Binder edits against the quinol monooxygenase YgiN

Target, YgiN from Bacillales (possibly one domain of the protein): MLTIIAKMIAKEGKEEETFQVLKKLIKPTQEEDGNILYNLHRQPDNPKAFFFYEVWASEEAFQAHTQSEHILRYREKMSDLLDEREVYPLSKID

Starting design, a 63-residue minibinder: MLHFAWQDPNGTTRERWVDAPPELNPAVIEEVVEEIKRTWAERVRASGASRRSRRLYLTVTIL

The site comprises the target's strand from Asp83 to Pro89, the helical residues Arg75, Met78 and Ser79, and the loop residues Lys11 and Leu82. The binder's second strand lies alongside the target strand, with backbone hydrogen bonds from binder Thr13, Glu15 and Trp17 to target Val87, Arg85 and Asp83, respectively. Nothing here is measured in a laboratory: structures and outcomes alike are computed.

Each round edits the parent sequence, meaning the best binder up to that point, and is compared with it.

Round 1. Arginine 16 to lysine is predicted to be harmless. Both side chains are positive and only graze target Asp83 and Glu84, so this second-strand position changes little. The edit is not kept.

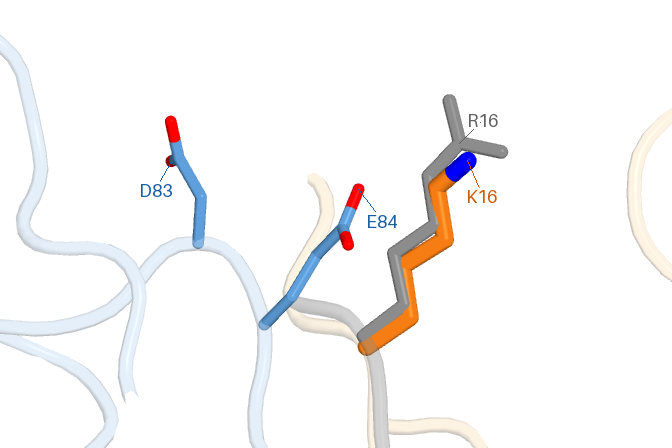
Arginine 16 to lysine beside target Asp83 and Glu84, with the old side chain gray, the new one orange and target residues blue. Each close-up shows one of several predicted models, with close polar atoms joined by dashes; the text goes by what most predictions agree on, which may be fewer bonds.

Round 2. Glycine 11 to glutamate, threonine 13 to arginine, arginine 14 to isoleucine and glutamate 15 to aspartate are strongly disfavored by the calculation, which finds no reliable placement. In the parent, Arg14 forms a salt bridge with target Glu86, and Glu15 with target Arg75 and Arg85. Isoleucine lacks the charge and aspartate has less reach, although neither can be singled out.

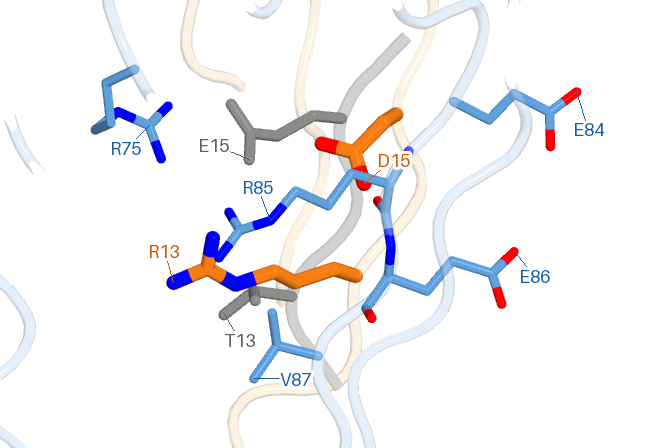
Glutamate 15 to aspartate and threonine 13 to arginine, overlaid on the parent pose near target Arg75, Arg85 and Val87.

Round 3. Methionine 1 to glycine, leucine 24 to glutamine, proline 26 to alanine and arginine 52 to serine leave predicted binding about the same. Position 1 loses its packing against target Ser79, while binder Asp19 gains a salt bridge with target Lys11. The other three positions lie off the interface. The parent stays.

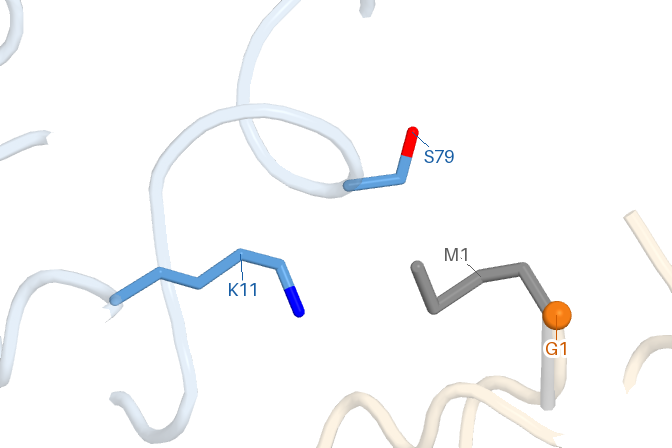
Methionine 1 to glycine, with target Lys11 and Ser79.

Round 4. Methionine 1 to glutamine, valine 32 to phenylalanine, valine 33 to isoleucine and alanine 41 to glutamate are neutral in the calculation. Gln1 still rests on target Ser79 and adds a hydrogen bond to its backbone, and binder Arg16 gains salt bridges with target Glu84 and Glu86. The three helix edits make no lasting target contact. The added bonds bring no net advantage, and the parent stays.

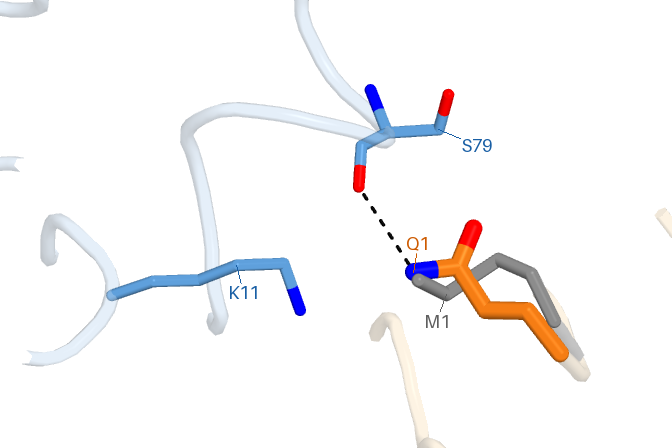
Methionine 1 to glutamine, with target Lys11 and Ser79.

Round 5. With methionine 1 to tyrosine, glycine 11 to phenylalanine, arginine 14 to tyrosine and leucine 63 to isoleucine, the design is predicted to bind far worse. Its position on the target becomes uncertain. Three aromatic rings arrive at or beside the interface and the charge facing target Glu86 disappears, so crowding and lost charge pairing are both possible causes.

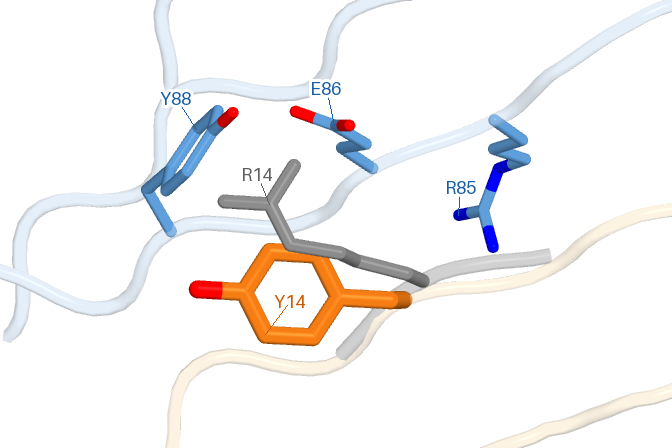
Arginine 14 to tyrosine, with target Arg85, Glu86 and Tyr88.

Round 6. Threonine 12 to valine, threonine 13 to serine, proline 21 to glutamate and leucine 63 to glutamine are favored by the calculation. Val12 packs on target Tyr88 as threonine did, and Ser13 keeps the backbone bond to target Val87. Gln63 only brushes target Ser79, and Glu21 sits in a loop off the interface. Trading a hydroxyl for a methyl at position 12 may suit the aromatic ring, but that edit is not isolated. All four enter the parent sequence.

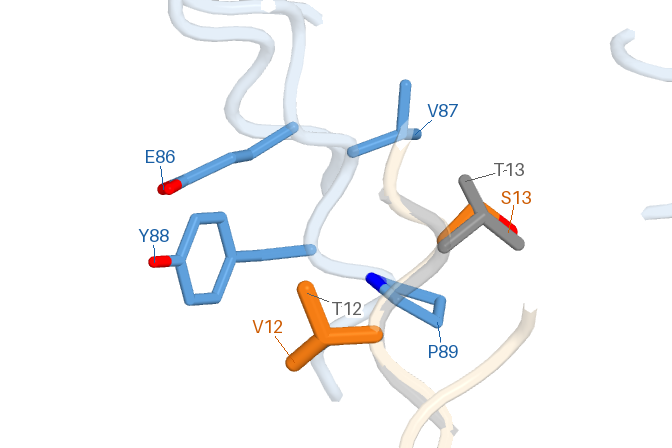
Threonine 12 to valine and threonine 13 to serine, with target Val87 and Tyr88.

Round 7. Arginine 14 to tyrosine, now alone, is predicted to be harmful. The tyrosine still lies against target Glu86 but cannot form the salt bridge. This suggests that the charge matters here and that packing does not replace it. Arg14 is retained.

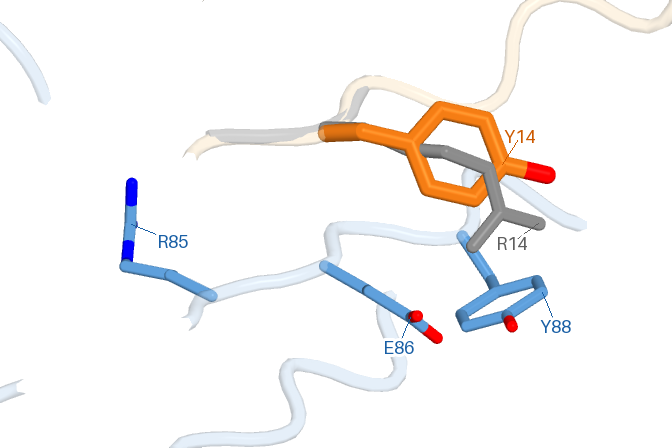
Arginine 14 to tyrosine, near target Glu86 and Tyr88.

Round 8. Histidine 3 to glutamine, glycine 11 to lysine, valine 12 to threonine and arginine 14 to glutamate are predicted to weaken binding greatly, leaving no dependable pose. Threonine 12 is compatible with the starting complex, and His3 and Gly11 are peripheral. The likeliest culprit is Glu14, which would face the like charge of target Glu86.

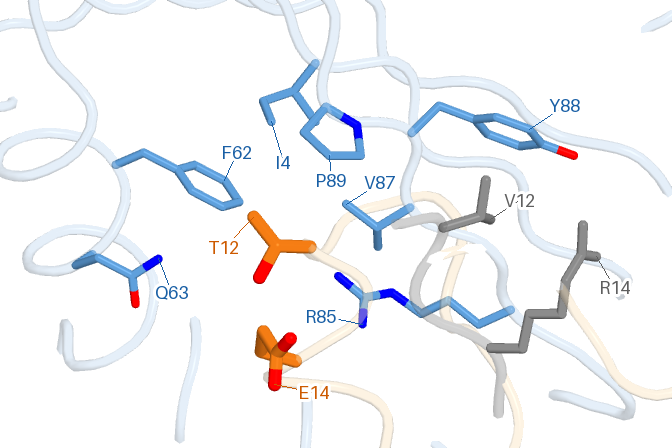
Arginine 14 to glutamate and valine 12 to threonine, overlaid on the parent pose near target Arg85, Val87 and Tyr88.

Round 9. Valine 12 to phenylalanine is strongly disfavored by the calculation. The ring keeps the contact with target Tyr88 and extends to target Pro89 and Leu90, so the loss occurs despite wider packing. The contacts do not explain it, though a bulky ring may disturb the fit of the paired strands. Val12 stays.

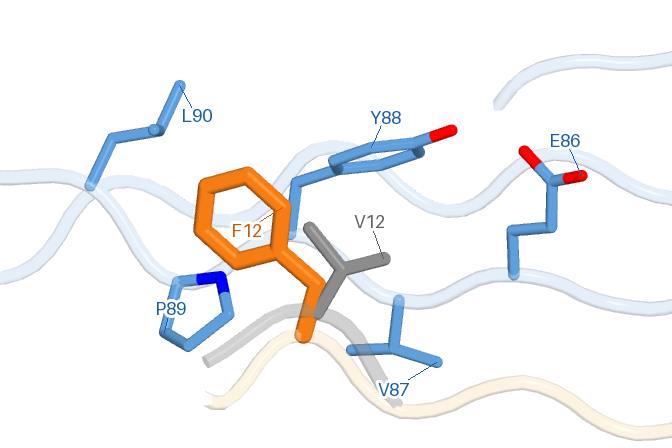
Valine 12 to phenylalanine, with target Tyr88, Pro89 and Leu90.

Round 10. With asparagine 25 to tyrosine, threonine 39 to serine, serine 53 to glycine and threonine 59 to arginine, the design is predicted to bind better. These residues lie in the helix (25 and 39), a loop (53) and the third strand (59), and none holds a target contact before or after. The effect may act through the binder's own fold. All four are carried forward.

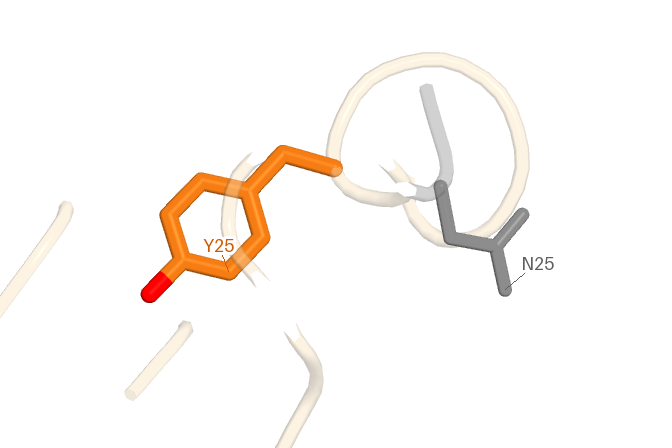
Asparagine 25 to tyrosine, with the old binder overlaid on the new pose and no target residue close enough to draw.

Round 11. Serine 13 to threonine, arginine 14 to glutamine, glutamate 15 to arginine and arginine 16 to glutamine are predicted to be very harmful. No convincing complex emerges. Gln14 cannot form the salt bridge to target Glu86, and Arg15 would put a positive charge against target Arg75 and Arg85. Either could account for the loss.

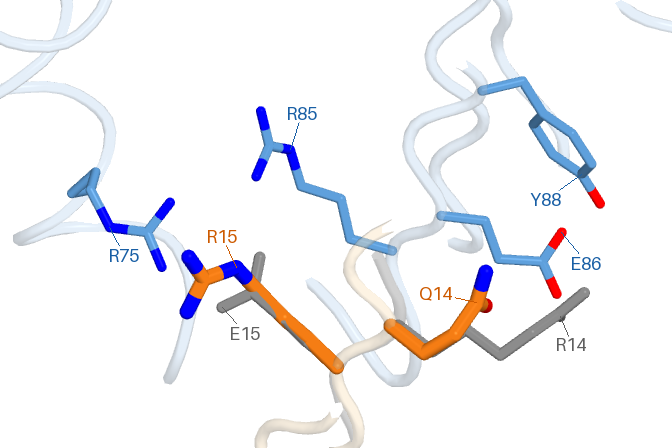
Glutamate 15 to arginine and arginine 14 to glutamine, overlaid on the parent pose near target Arg75, Arg85 and Glu86.

Round 12. The calculation strongly disfavors methionine 1 to phenylalanine, valine 12 to methionine, serine 13 to alanine and tryptophan 17 to tyrosine. The binder no longer docks reliably. In the parent, Trp17 packs broadly on target Met78, Ser79, Leu82, Glu84 and Arg85, and a smaller ring may cover that patch poorly. The longer side chain at position 12 is another suspect, given round 9.

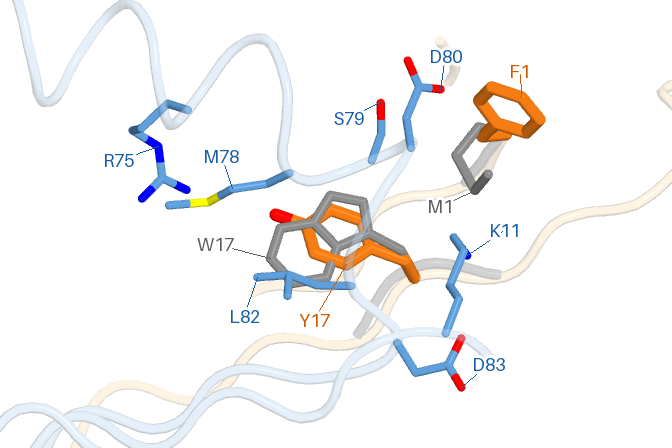
Tryptophan 17 to tyrosine and methionine 1 to phenylalanine, overlaid on the parent pose near target Met78, Ser79 and Leu82.

Round 13. Methionine 1 to glycine, glutamine 7 to leucine, valine 33 to serine and lysine 37 to arginine are predicted to be helpful. As in round 3, position 1 releases target Ser79 and binder Asp19 pairs with target Lys11. That exchange gave no net gain there, so the edits in the first strand (7) and helix (33 and 37) may contribute despite lacking target contacts. All four join the parent sequence.

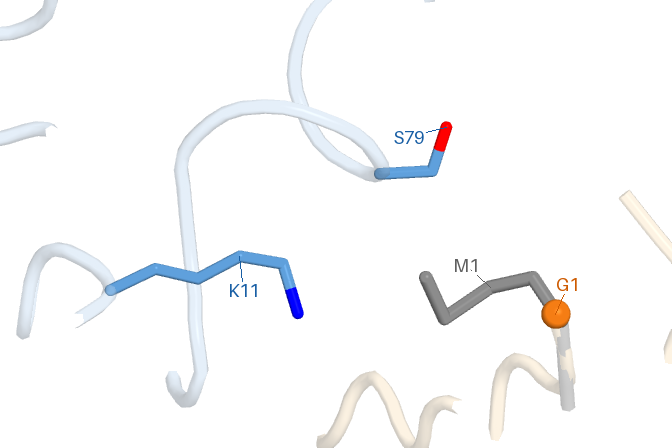
Methionine 1 to glycine, near target Lys11 and Ser79.

Round 14. Serine 13 to threonine, arginine 14 to lysine, arginine 16 to alanine and aspartate 19 to phenylalanine give a design predicted to bind much worse, with no settled pose. Phe19 cannot pair with target Lys11, and Ala16 removes a positive charge near target Asp83 and Glu84. Lys14 keeps its charge but may reach target Glu86 less well. These effects cannot be separated.

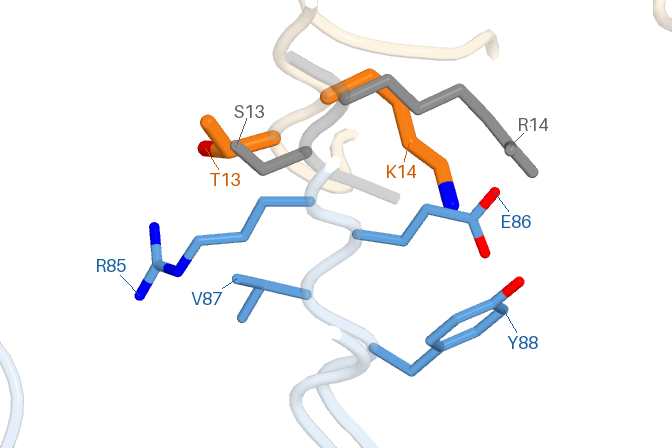
Arginine 14 to lysine and serine 13 to threonine, overlaid on the parent pose near target Glu86 and Val87.

Round 15. Valine 12 to phenylalanine, serine 13 to alanine, glutamate 15 to aspartate and arginine 16 to histidine are heavily disfavored by the calculation, and the placement is unreliable. Phe12 is already costly alone in round 9. The result therefore says little about whether the shorter Asp15 could bridge target Arg75 and Arg85.

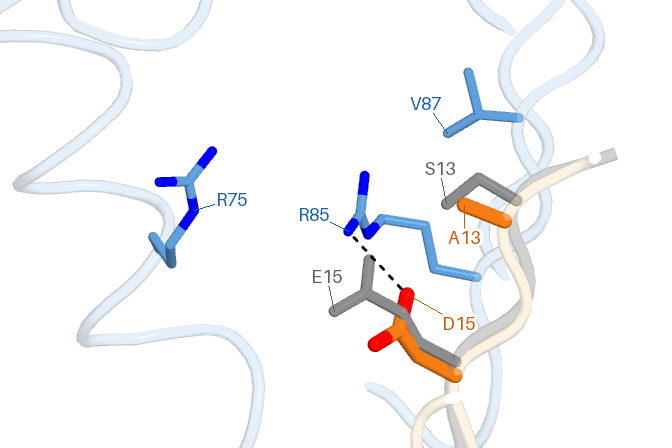
Glutamate 15 to aspartate and serine 13 to alanine, with target Arg75, Arg85 and Val87.

Round 16. Histidine 3 to leucine, arginine 16 to histidine, aspartate 19 to methionine and glutamine 63 to glutamate are predicted to be severely harmful. The model cannot place this variant with confidence. Met19 forfeits the salt bridge to target Lys11, while the other three positions only skim the target in the parent. Earlier parents dock without that bridge, so its loss is probably not the whole explanation.

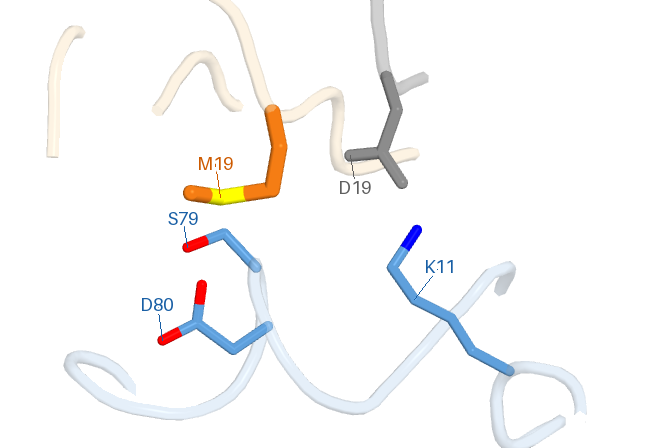
Aspartate 19 to methionine, with target Lys11, Ser79 and Asp80.

Round 17. With arginine 51 to alanine, the design is predicted to bind better. Neither side chain at this loop position has a lasting contact with the target, so the benefit is presumably indirect, perhaps through loop shape or overall charge. The edit is kept.

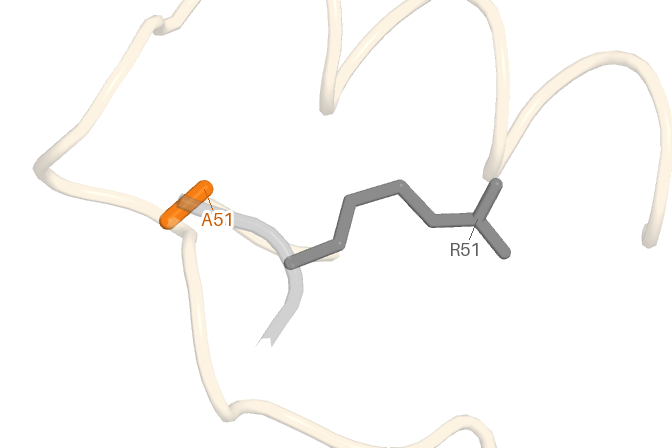
Arginine 51 to alanine, with the old binder overlaid on the new pose and no target residue within drawing range.

Round 18. Glutamate 15 to arginine, arginine 16 to serine, tryptophan 17 to leucine and aspartate 19 to glutamate are predicted to impair binding greatly, and no credible pose results. Arg15 again confronts target Arg75 and Arg85, and leucine offers far less surface than tryptophan to the patch around target Met78 and Leu82. Both are plausible causes. The parent stays.

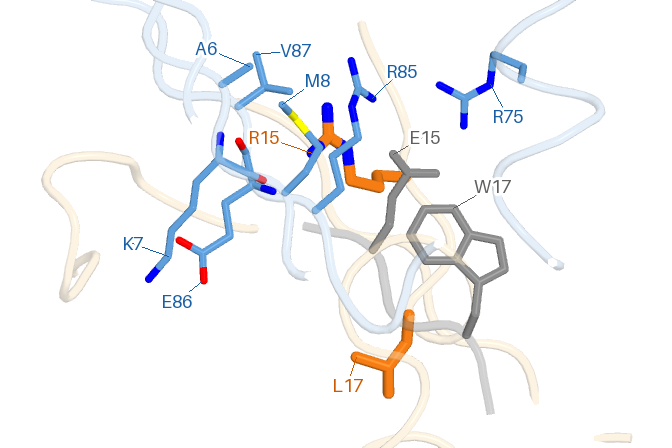
Tryptophan 17 to leucine and glutamate 15 to arginine, overlaid on the parent pose near target Arg75, Arg85 and Val87.

The best design carries the edits of rounds 6, 10, 13 and 17. It has a confidently modelled interface and is predicted to bind far better than the start.

Final design: GLHFAWLDPNGVSRERWVDAEPELYPAVIEEVSEEIRRSWAERVRASGASARGRRLYLRVTIQ

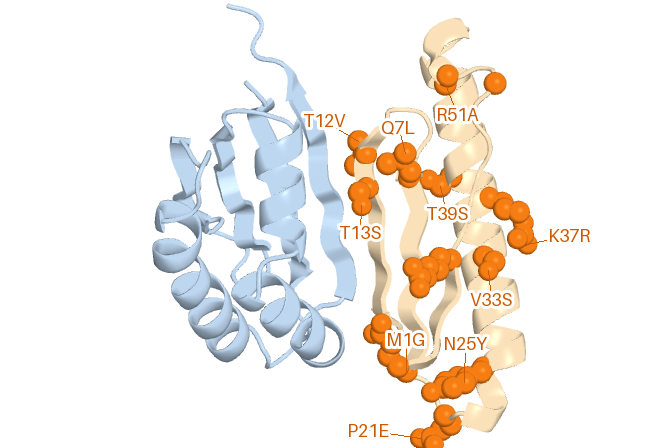
The final complex, with the target pale blue, the binder pale orange and side chains that differ from the start as orange spheres.

Against this target, the predictions favor a binder strand whose positions 13, 15 and 17 pair by backbone with target Val87, Arg85 and Asp83. Along it they favor a compact side chain, such as Val12, on target Tyr88, and the positive Arg14 against target Glu86. The favored designs also keep the negative Glu15 between target Arg75 and Arg85, and the broad ring of Trp17 over target Met78, Ser79 and Leu82, although neither is tested alone. At the edges, binder Asp19 pairs with target Lys11 and binder Gln63 rests on target Ser79, while Met1 appears dispensable.

The predictions disfavor phenylalanine at position 12 and loss of the charge at 14. On the evidence of combined edits only, they also argue against reversing the charge at 14 or 15, shrinking Trp17 or making position 19 nonpolar. Several of the predicted gains come from edits off the interface, with these central contacts left intact.